Client: The target is a phage integrase family protein from Bacillota.

Target sequence: MRLENTSRGDDVVALVQPIKDRQKIAELKMELLKRNYKYYILCIIGLNTGLRIGDIIPLKVEDVRNKSHITLREEKTNKIKVFPINPQLRSELDKYTSGMENHEYLFPSRQRNRDGVRSHITRVQAYRYIKNVAEELGIENFGIHSFRKSFGYFYYQETKDIVKLMQIFNHSSQNVTRRYIGLTQEEIDESLENFFL

Starting minibinder: MTLKEKMEKIREVMKSGKYNSEDAYAALSSYFFDALDSFFELLAKADEEGSISEEDEQLIKDFKKFAQEFSKVVDKGREKLNQ

The two are predicted to dock like this:
């Protein structure tokens, strides 16, 4: 059910919702795997890290190969985020990257730029592709943040800890805001060790 | 919408009691995640500037209380759904 619009403005946007049904998540994953391995990998990263699509698509093979964590500078906040690669995600990434070079993007575009180098796919391309598959499966209200919201929805259901959820989504803990929101990296890693959508 | 406005909207829904289904819970949670994103943008700006204004500090504290309030309401609603 979607919350009713209570604003008097014209900017009513349908609320993007989590994919609240684990069976639908499994169906989406299986269908993406059948159609396009690249988008399957994008999907499982999104579902199991809560990273925004815009922060996932510029990842390179070297950012994940032989790494225990994904470290990136989040586009929206310009802050460093460190997210664990648990054993299940590690296995999937290892399979996917086995034939790729370190400098390659995880999600290369078919187009090459003027220097003959492949860029990564665009946010629009990724969103449209996955949205079309999701709609065919009856997943309603799929939007650009659906992976992040799905991660948060199930993470909170499993942990029942709103503070941990806020910490997982926290993008900075080093400066003036550390006293308000802070878990150690070890606590974050432990909470996600067996989490897999 | 501002963070304050998002918090006020969510509080209205929580007071109304219109979140006693799985779909309504998911939608309410989605509003909360949108508010949470705004909260982190506020924190990121404070970290970039190296300081927090008194107004923003109060808003941060208010959001923490709000998150605890949200958690209590949601947990009670989910207990009824799972019975």
């Amino acid at each position: 059910m979607r919350l009713e619009n209570t604003s008097r403005g014209d900017d009513v946007v349908a609320l993007v919702q989590p994919i609240k049904d684990r069976q639908k998540i499994a169906e989406l994953k299986m269908e993406l795997l059948k159609r396009n391995y690249k988008y399957y990998i994008l999907c499982i990263i999104g579902l199991n890290t809560g990273l925004r699509i815009g922060d996932i698509i510029p990842l390179k093979v070297e950012d994940v190969r032989n790494k225990s964590h994904i470290t990136l500078r989040e586009e929206k906040t310009n802050k460093i985020k460190v997210f664990p690669i648990n054993p299940q995600l590690r296995s999937e990434l290892d399979k996917y990257t086995s034939g790729m070079e370190n400098h390659e993007y995880l999600f290369p575009s078919r187009q090459r730029n003027r220097d003959g180098v492949r860029s990564h796919i665009t946010r629009v391309q990724a969103y449209r592709y996955i949205k079309n598959v999701a709609e065919e499966l009856g997943i309603e209200n799929f939007g650009i943040h659906s992976f992040r919201k799905s991660f948060g929805y199930f993470y909170y259901q499993e942990t029942k800890d709103i503070v941990k959820l806020m910490q997982i989504f926290n993008h900075s803990s080093q400066n003036v805001t550390r006293r308000y929101i802070g878990l150690t990296q070890e606590e974050i890693d432990e909470s996600l060790e067996n989490f897999f959508l | 919408m501002t963070l304050k406005e998002k918090m006020e909207k969510i509080r209205e829904v929580m007071k109304s009691g219109k979140y006693n289904s799985e779909d309504a819970y998911a939608a309410l949670s989605s509003y909360f995640f949108d508010a949470l994103d705004s909260f982190f943008e506020l924190l990121a700006k404070a970290d970039e500037e190296g300081s927090i204004s008194e107004e923003d500090e109060q808003l941060i504290k208010d959001f923490k209380k709000f998150a605890q309030e949200f958690s209590k309401v949601v947990d009670k609603g989910r207990e009824k759904l799972n019975q």

Consultant: The structures and binding effects here are all computed estimates, which only experiments could confirm.

Client: For the first round, evaluate A26I: better binder, worse binder, or equivalent?

Consultant: Equivalent, by prediction, so the starting sequence remains the working design. It cannot be placed reliably on the target, leaving no earlier contacts to compare. In the variant, I26 on the binder's second helix rests against target K20 and Y153, without evident benefit.

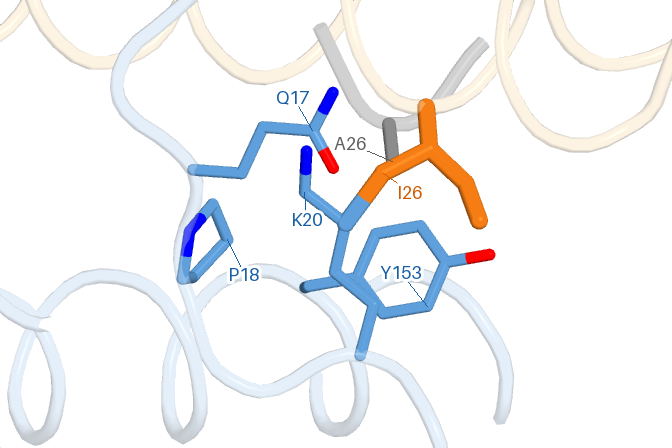
A26I near target P18, K20 and Y153, with the old side chain gray, the new one orange and target residues blue. Here and below, any dashes link polar atoms that lie close in one sampled model; the discussion ignores those that don't recur across predictions.

Client: Does Y25L help or hurt?

Consultant: It helps greatly in the prediction and enters the working design. The binder now has a defined placement, although L25, in helix 2, only grazes target Y153. That hardly explains the gain; perhaps the larger tyrosine keeps the helix from seating.

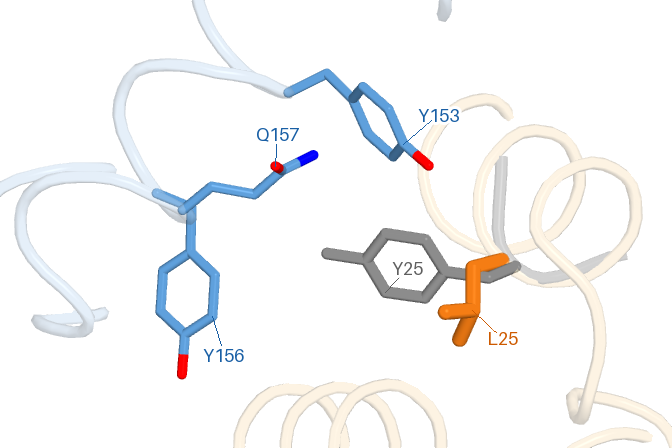
Y25L beside target Y153, Y156 and Q157.

Client: What happens to binding when the binder carries S29F and Y31L?

Consultant: Predicted binding improves, and both mutations are kept. In helix 2, S29 meets target Y153, whereas F29 also reaches Y156. Binder Y31 lies against target L3 and L15, while L31 has no lasting contact. Burying a ring between the tyrosines plausibly helps, but neither mutation is tested alone.

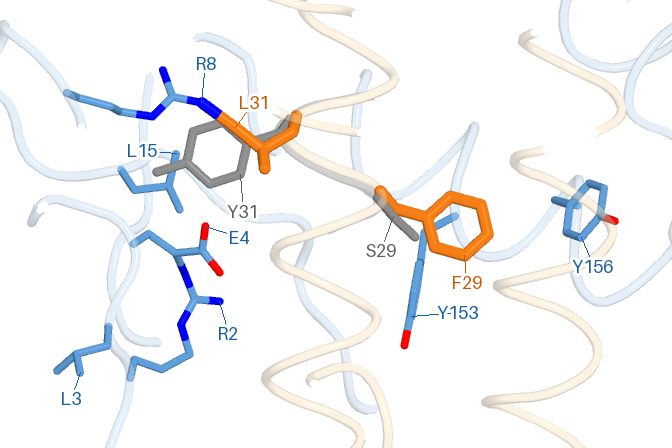
S29F and Y31L with target L3, L15, Y153 and Y156.

Client: If Q68E were made, would binding suffer?

Consultant: No, it is expected to hold steady, and Q68 stays. Either side chain at this helix 3 position only skims target I162, so the added charge has no apparent partner.

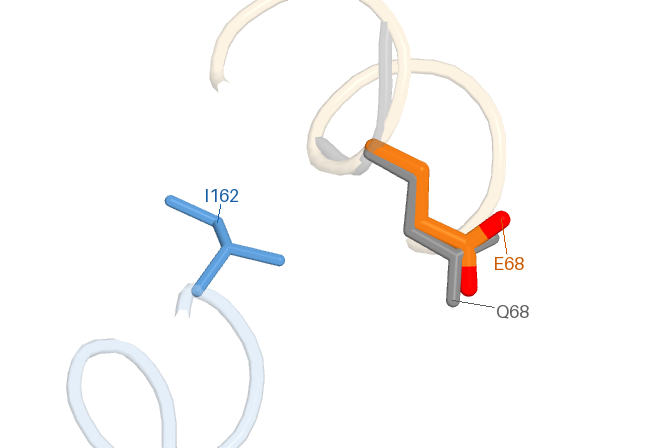
Q68E next to target I162.

Client: Can you tell me how binding shifts, if at all, with F40P and I52L?

Consultant: It shifts downward in the model, so neither is kept. Binder F40 nestles against target M166, F169, N170 and I181; proline trades these for T77. The binder's loop position 52 gains contact with target Y180, but its E41 loses a salt bridge to target K76. Proline probably both uncovers a hydrophobic patch and distorts helix 2.

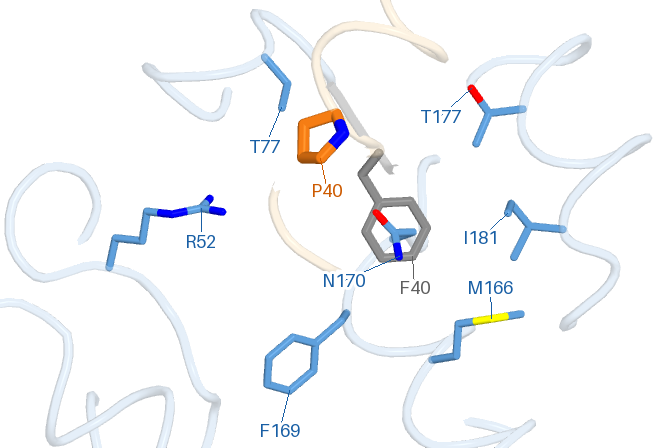
F40P with target T77, M166, F169, N170 and I181.

Client: Evaluate A27S, S30D, E41Q and S71Y together: better, worse, or equivalent?

Consultant: A far worse binder, as computed, with no reliable placement. In the working design, which stands, A27 grazes target Q17, S30 hydrogen-bonds to target K149 and the V16 backbone, E41 pairs with target K76, and S71 sits against target Y156 and I162. Aspartate lacks serine's donor hydroxyl, and tyrosine may be too large at 71, but the blame cannot be divided.

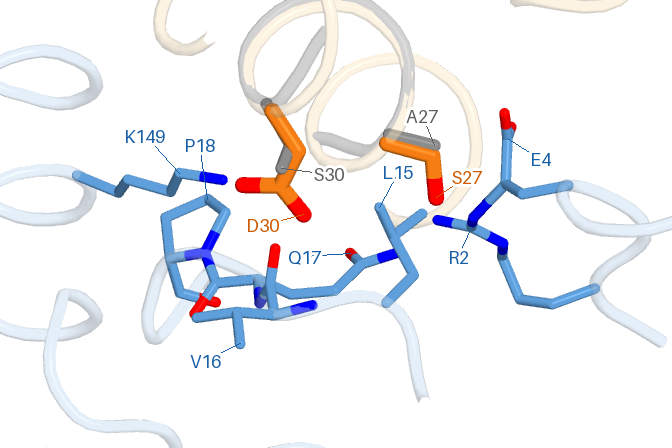
S30D and A27S laid onto the earlier design's pose, near target V16, Q17 and K149.

Client: Does the set A27E, F33M, L43I and D75N help or hurt?

Consultant: It hurts predicted binding and is dropped. Binder E27 reaches target L15, and N75 preserves aspartate's hydrogen bond to target Y156. However, M33 lacks the phenylalanine's contacts with target Y153 and L165, and I43 keeps target V176 while losing T177 and Y180. Thinner packing may contribute, though no mutation is isolated here.

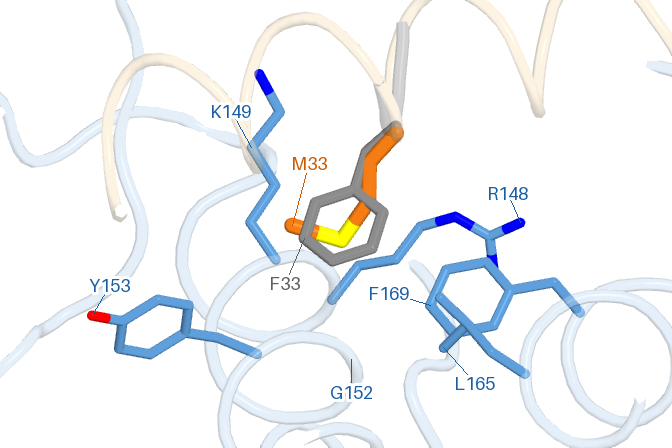
F33M among target K149, G152, Y153, L165 and F169.

Client: What happens to binding with D37L?

Consultant: It is predicted to deteriorate sharply, so D37 stays. This helix 2 aspartate forms salt bridges with target R52 and R148. Leucine instead leans on target H145, and the binder shifts position. The likely cause is that a hydrocarbon side chain offers the arginines neither charge compensation nor hydrogen bonds.

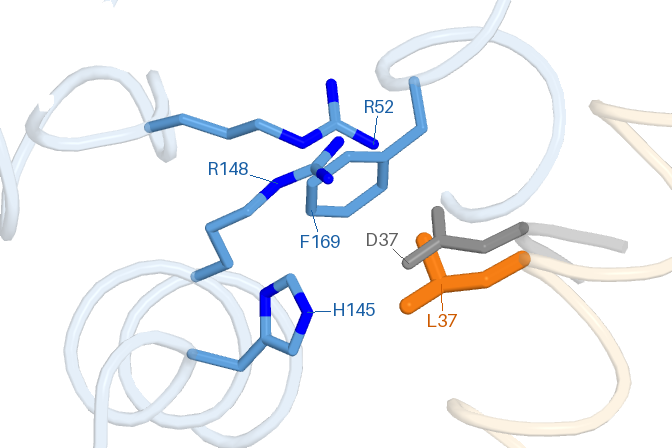
D37L with target R52, H145 and R148.

Client: If L36W, E41W, L43W and I60Y were made, would binding suffer?

Consultant: Yes, modelled binding suffers badly, and all are discarded. Binder W36 adds target N170 to M166 and F169, W43 trades target V176 for N170 and I181, and position 60 stays on target Y180. But W41 forfeits the salt bridge to target K76, and the binder moves, its F40 leaving target M166 and F169. The combined bulk may prevent helix 2 from seating as before.

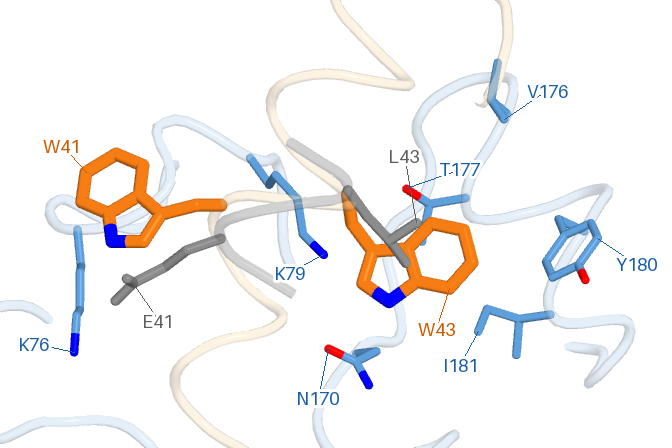
L43W and E41W near target K76, N170, T177, Y180 and I181.

Client: How does binding shift, if at all, with A26W, D37W, S71M and D75I?

Consultant: It shifts far downward in the prediction, with no dependable placement, so nothing is kept. Binder A26 ordinarily tucks against target P18, K20 and Y153, where tryptophan may not fit. The set also removes the charge that pairs with target R52 and R148, lengthens the side chain facing target Y156 and I162, and removes a hydrogen-bond partner of that tyrosine. Any of these could contribute.

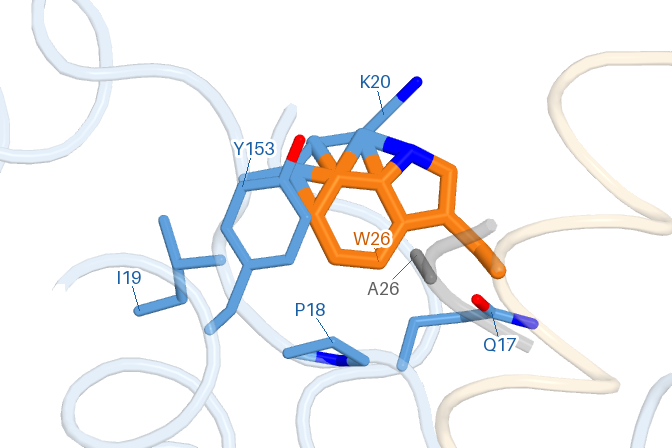
A26W with target P18, K20 and Y153.

Client: Evaluate F39L with F40L: better, worse, or equivalent?

Consultant: Equivalent in predicted binding, leaving the working design unchanged. Binder position 39 only brushes target M166, and as leucine also I181. L40 retains target F169 and N170 while giving up M166 and I181. Unlike proline, leucine suits a helix, and it seems to preserve enough packing without a ring.

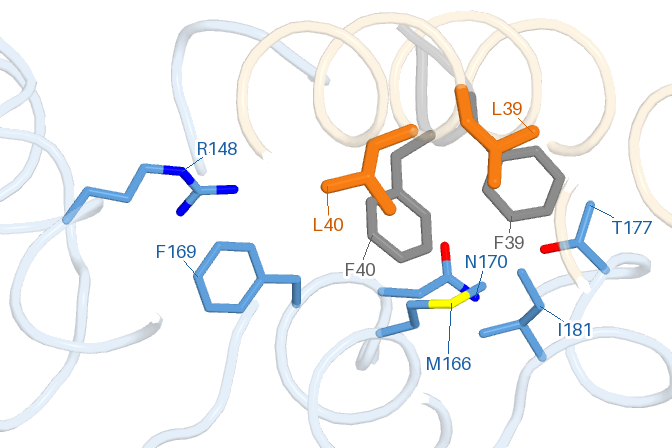
F39L and F40L facing target M166, F169, N170 and I181.

Client: Does F33M alone help or hurt?

Consultant: Neither, by prediction, so it is not adopted this round. Methionine keeps target K149, G152 and F169, adds R148, and loses Y153 and L165. Binder F29 picks up target G152 and L165, possibly compensating. The earlier loss involving F33M therefore probably comes from its companions or the combination.

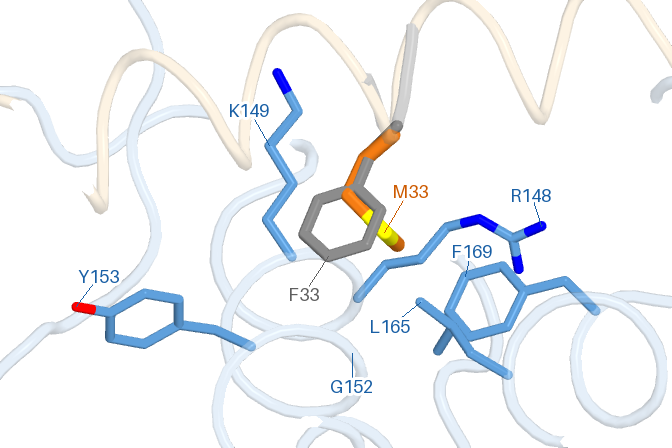
F33M with target R148, K149, G152, L165 and F169.

Client: What happens when the binder carries F33M, F40L, D47S and E49D?

Consultant: Binding is predicted to improve, and this becomes the working design. M33 and L40 pack as just described, while binder F29 extends to target G152, I162 and L165. At binder position 47, a hydrogen bond to target K79 replaces a salt bridge, and contact with target V176 goes. Loop position 49 has no stable contact either way. The hydrophobic side chains may fit better together, but with the salt bridge from binder E41 to target K76 also lost, the contacts don't settle the cause.

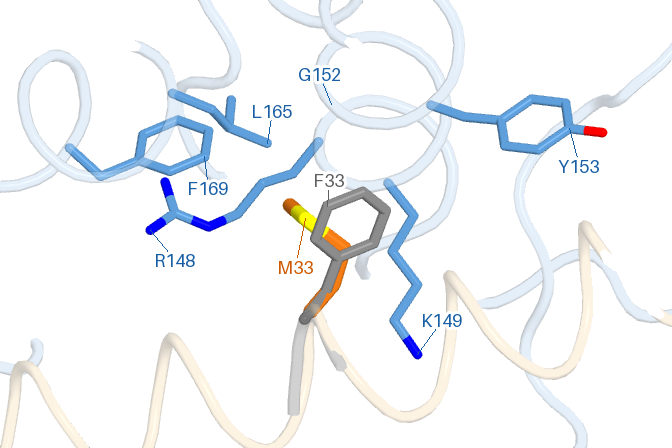
F33M beside target R148, K149, G152 and F169.

Client: If L25M and L36R were made, would binding suffer?

Consultant: Yes, it is expected to suffer severely, and the pair is rejected. The variant has no trustworthy placement. Binder L25 only grazes target Y153, but L36 lies on hydrophobic target M166 and F169. Burying a charge there is the likelier problem, although position 25 has already proved sensitive.

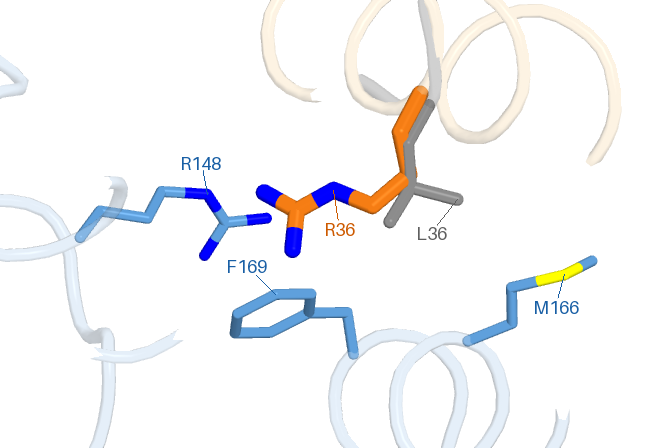
L36R laid onto the earlier design's pose, near target R148, M166 and F169.

Client: Can you tell me whether binding shifts with K64T?

Consultant: It doesn't shift in the model, and K64 stays. This helix 3 lysine rests on target V163, while threonine lightly touches target V163, M166 and I181. The lysine's packing appears dispensable.

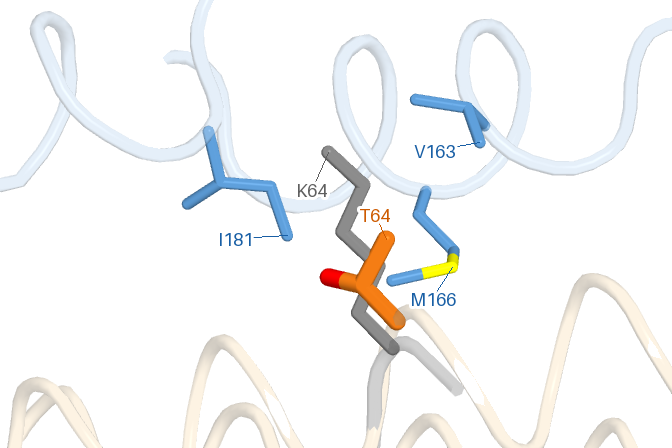
K64T with target V163, M166 and I181.

Client: Evaluate K9R: better, worse, or equivalent?

Consultant: Equivalent, as computed, so it is left out. Binder K9, in helix 1, has no persistent target contact, and arginine just reaches target V12. Keeping the same charge at the periphery plausibly changes little.

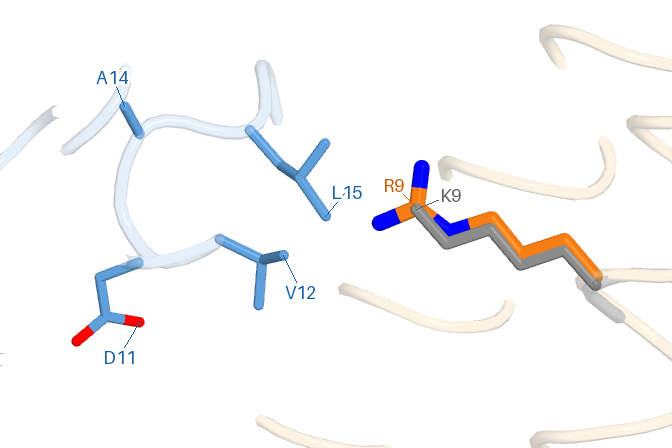
K9R near target D11, V12 and L15.

Client: Does K64P help or hurt?

Consultant: Neither, according to the prediction, and the working design stands. Packing against target V163 gives way to a faint touch on target M166. Proline usually strains a helix, and the contacts don't explain why it is tolerated here.

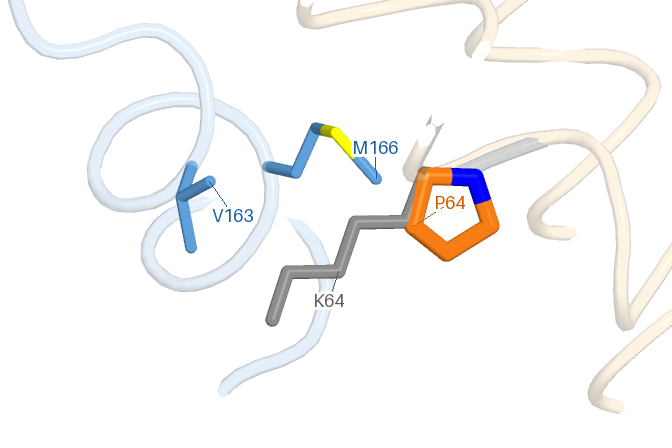
K64P beside target V163 and M166.

Client: What happens to binding with A24D, A27L, L36F and A44D?

Consultant: Predicted binding deteriorates, so none is carried forward. Binder position 24 loses its slight touch on target L3, position 27 moves from target L3 to L15, and F36 keeps target M166 and F169. A44 fits against target T77 and K79, whereas aspartate retains only K79. Binder F29 and M33 also lose target I162 and G152, respectively, suggesting that the larger side chains collectively disturb the fit.

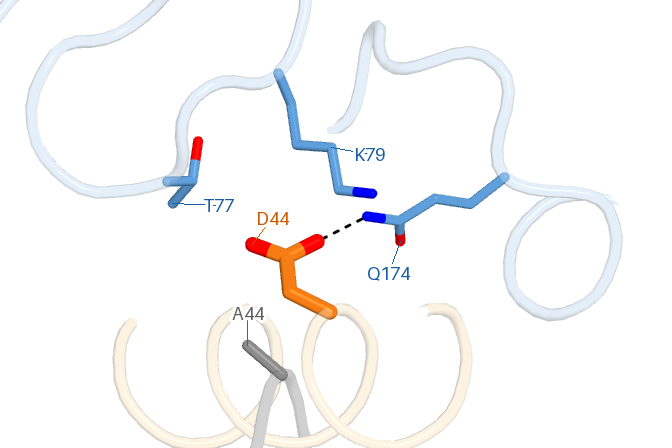
A44D with target T77, K79 and Q174.

Client: Which design comes out best overall?

Consultant: The one carrying Y25L, S29F, Y31L, F33M, F40L, D47S and E49D. It is predicted to bind far better than the start, with a confidently modelled interface.

Its sequence: MTLKEKMEKIREVMKSGKYNSEDALAALFSLFMDALDSFLELLAKASEDGSISEEDEQLIKDFKKFAQEFSKVVDKGREKLNQ

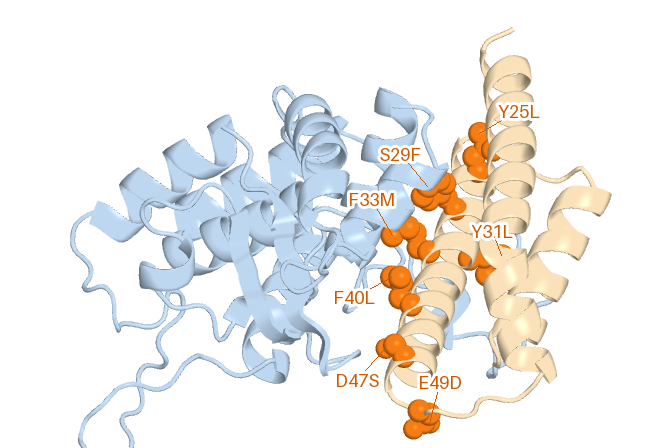
The whole final complex, with the target pale blue, the binder pale orange and side chains that differ from the start as orange spheres.

Client: What does this target want from a binder?

Consultant: The predictions favor a hydrophobic stripe along binder helix 2: phenylalanine at 29 against target Y153, Y156, I162 and L165, then methionine or phenylalanine at 33, leucine at 36, and leucine or phenylalanine at 40, all around target F169. At binder position 25, they strongly prefer leucine to tyrosine.

They also favor polar partners beside that stripe. The clearest case is binder D37, paired with target R52 and R148. In the final model, binder D23 pairs with target K20, D34 with target K149, and S30 hydrogen-bonds to target K149 and the V16 backbone. From helix 3, binder S71 and D75 hydrogen-bond to target Y156, and R78 to target Y153.

They argue against a hydrophobic replacement for binder D37. Less certainly, since these mutations come in groups, they disfavor proline at 40, charge at 30 or 36, and several bulky additions at once along the binding face.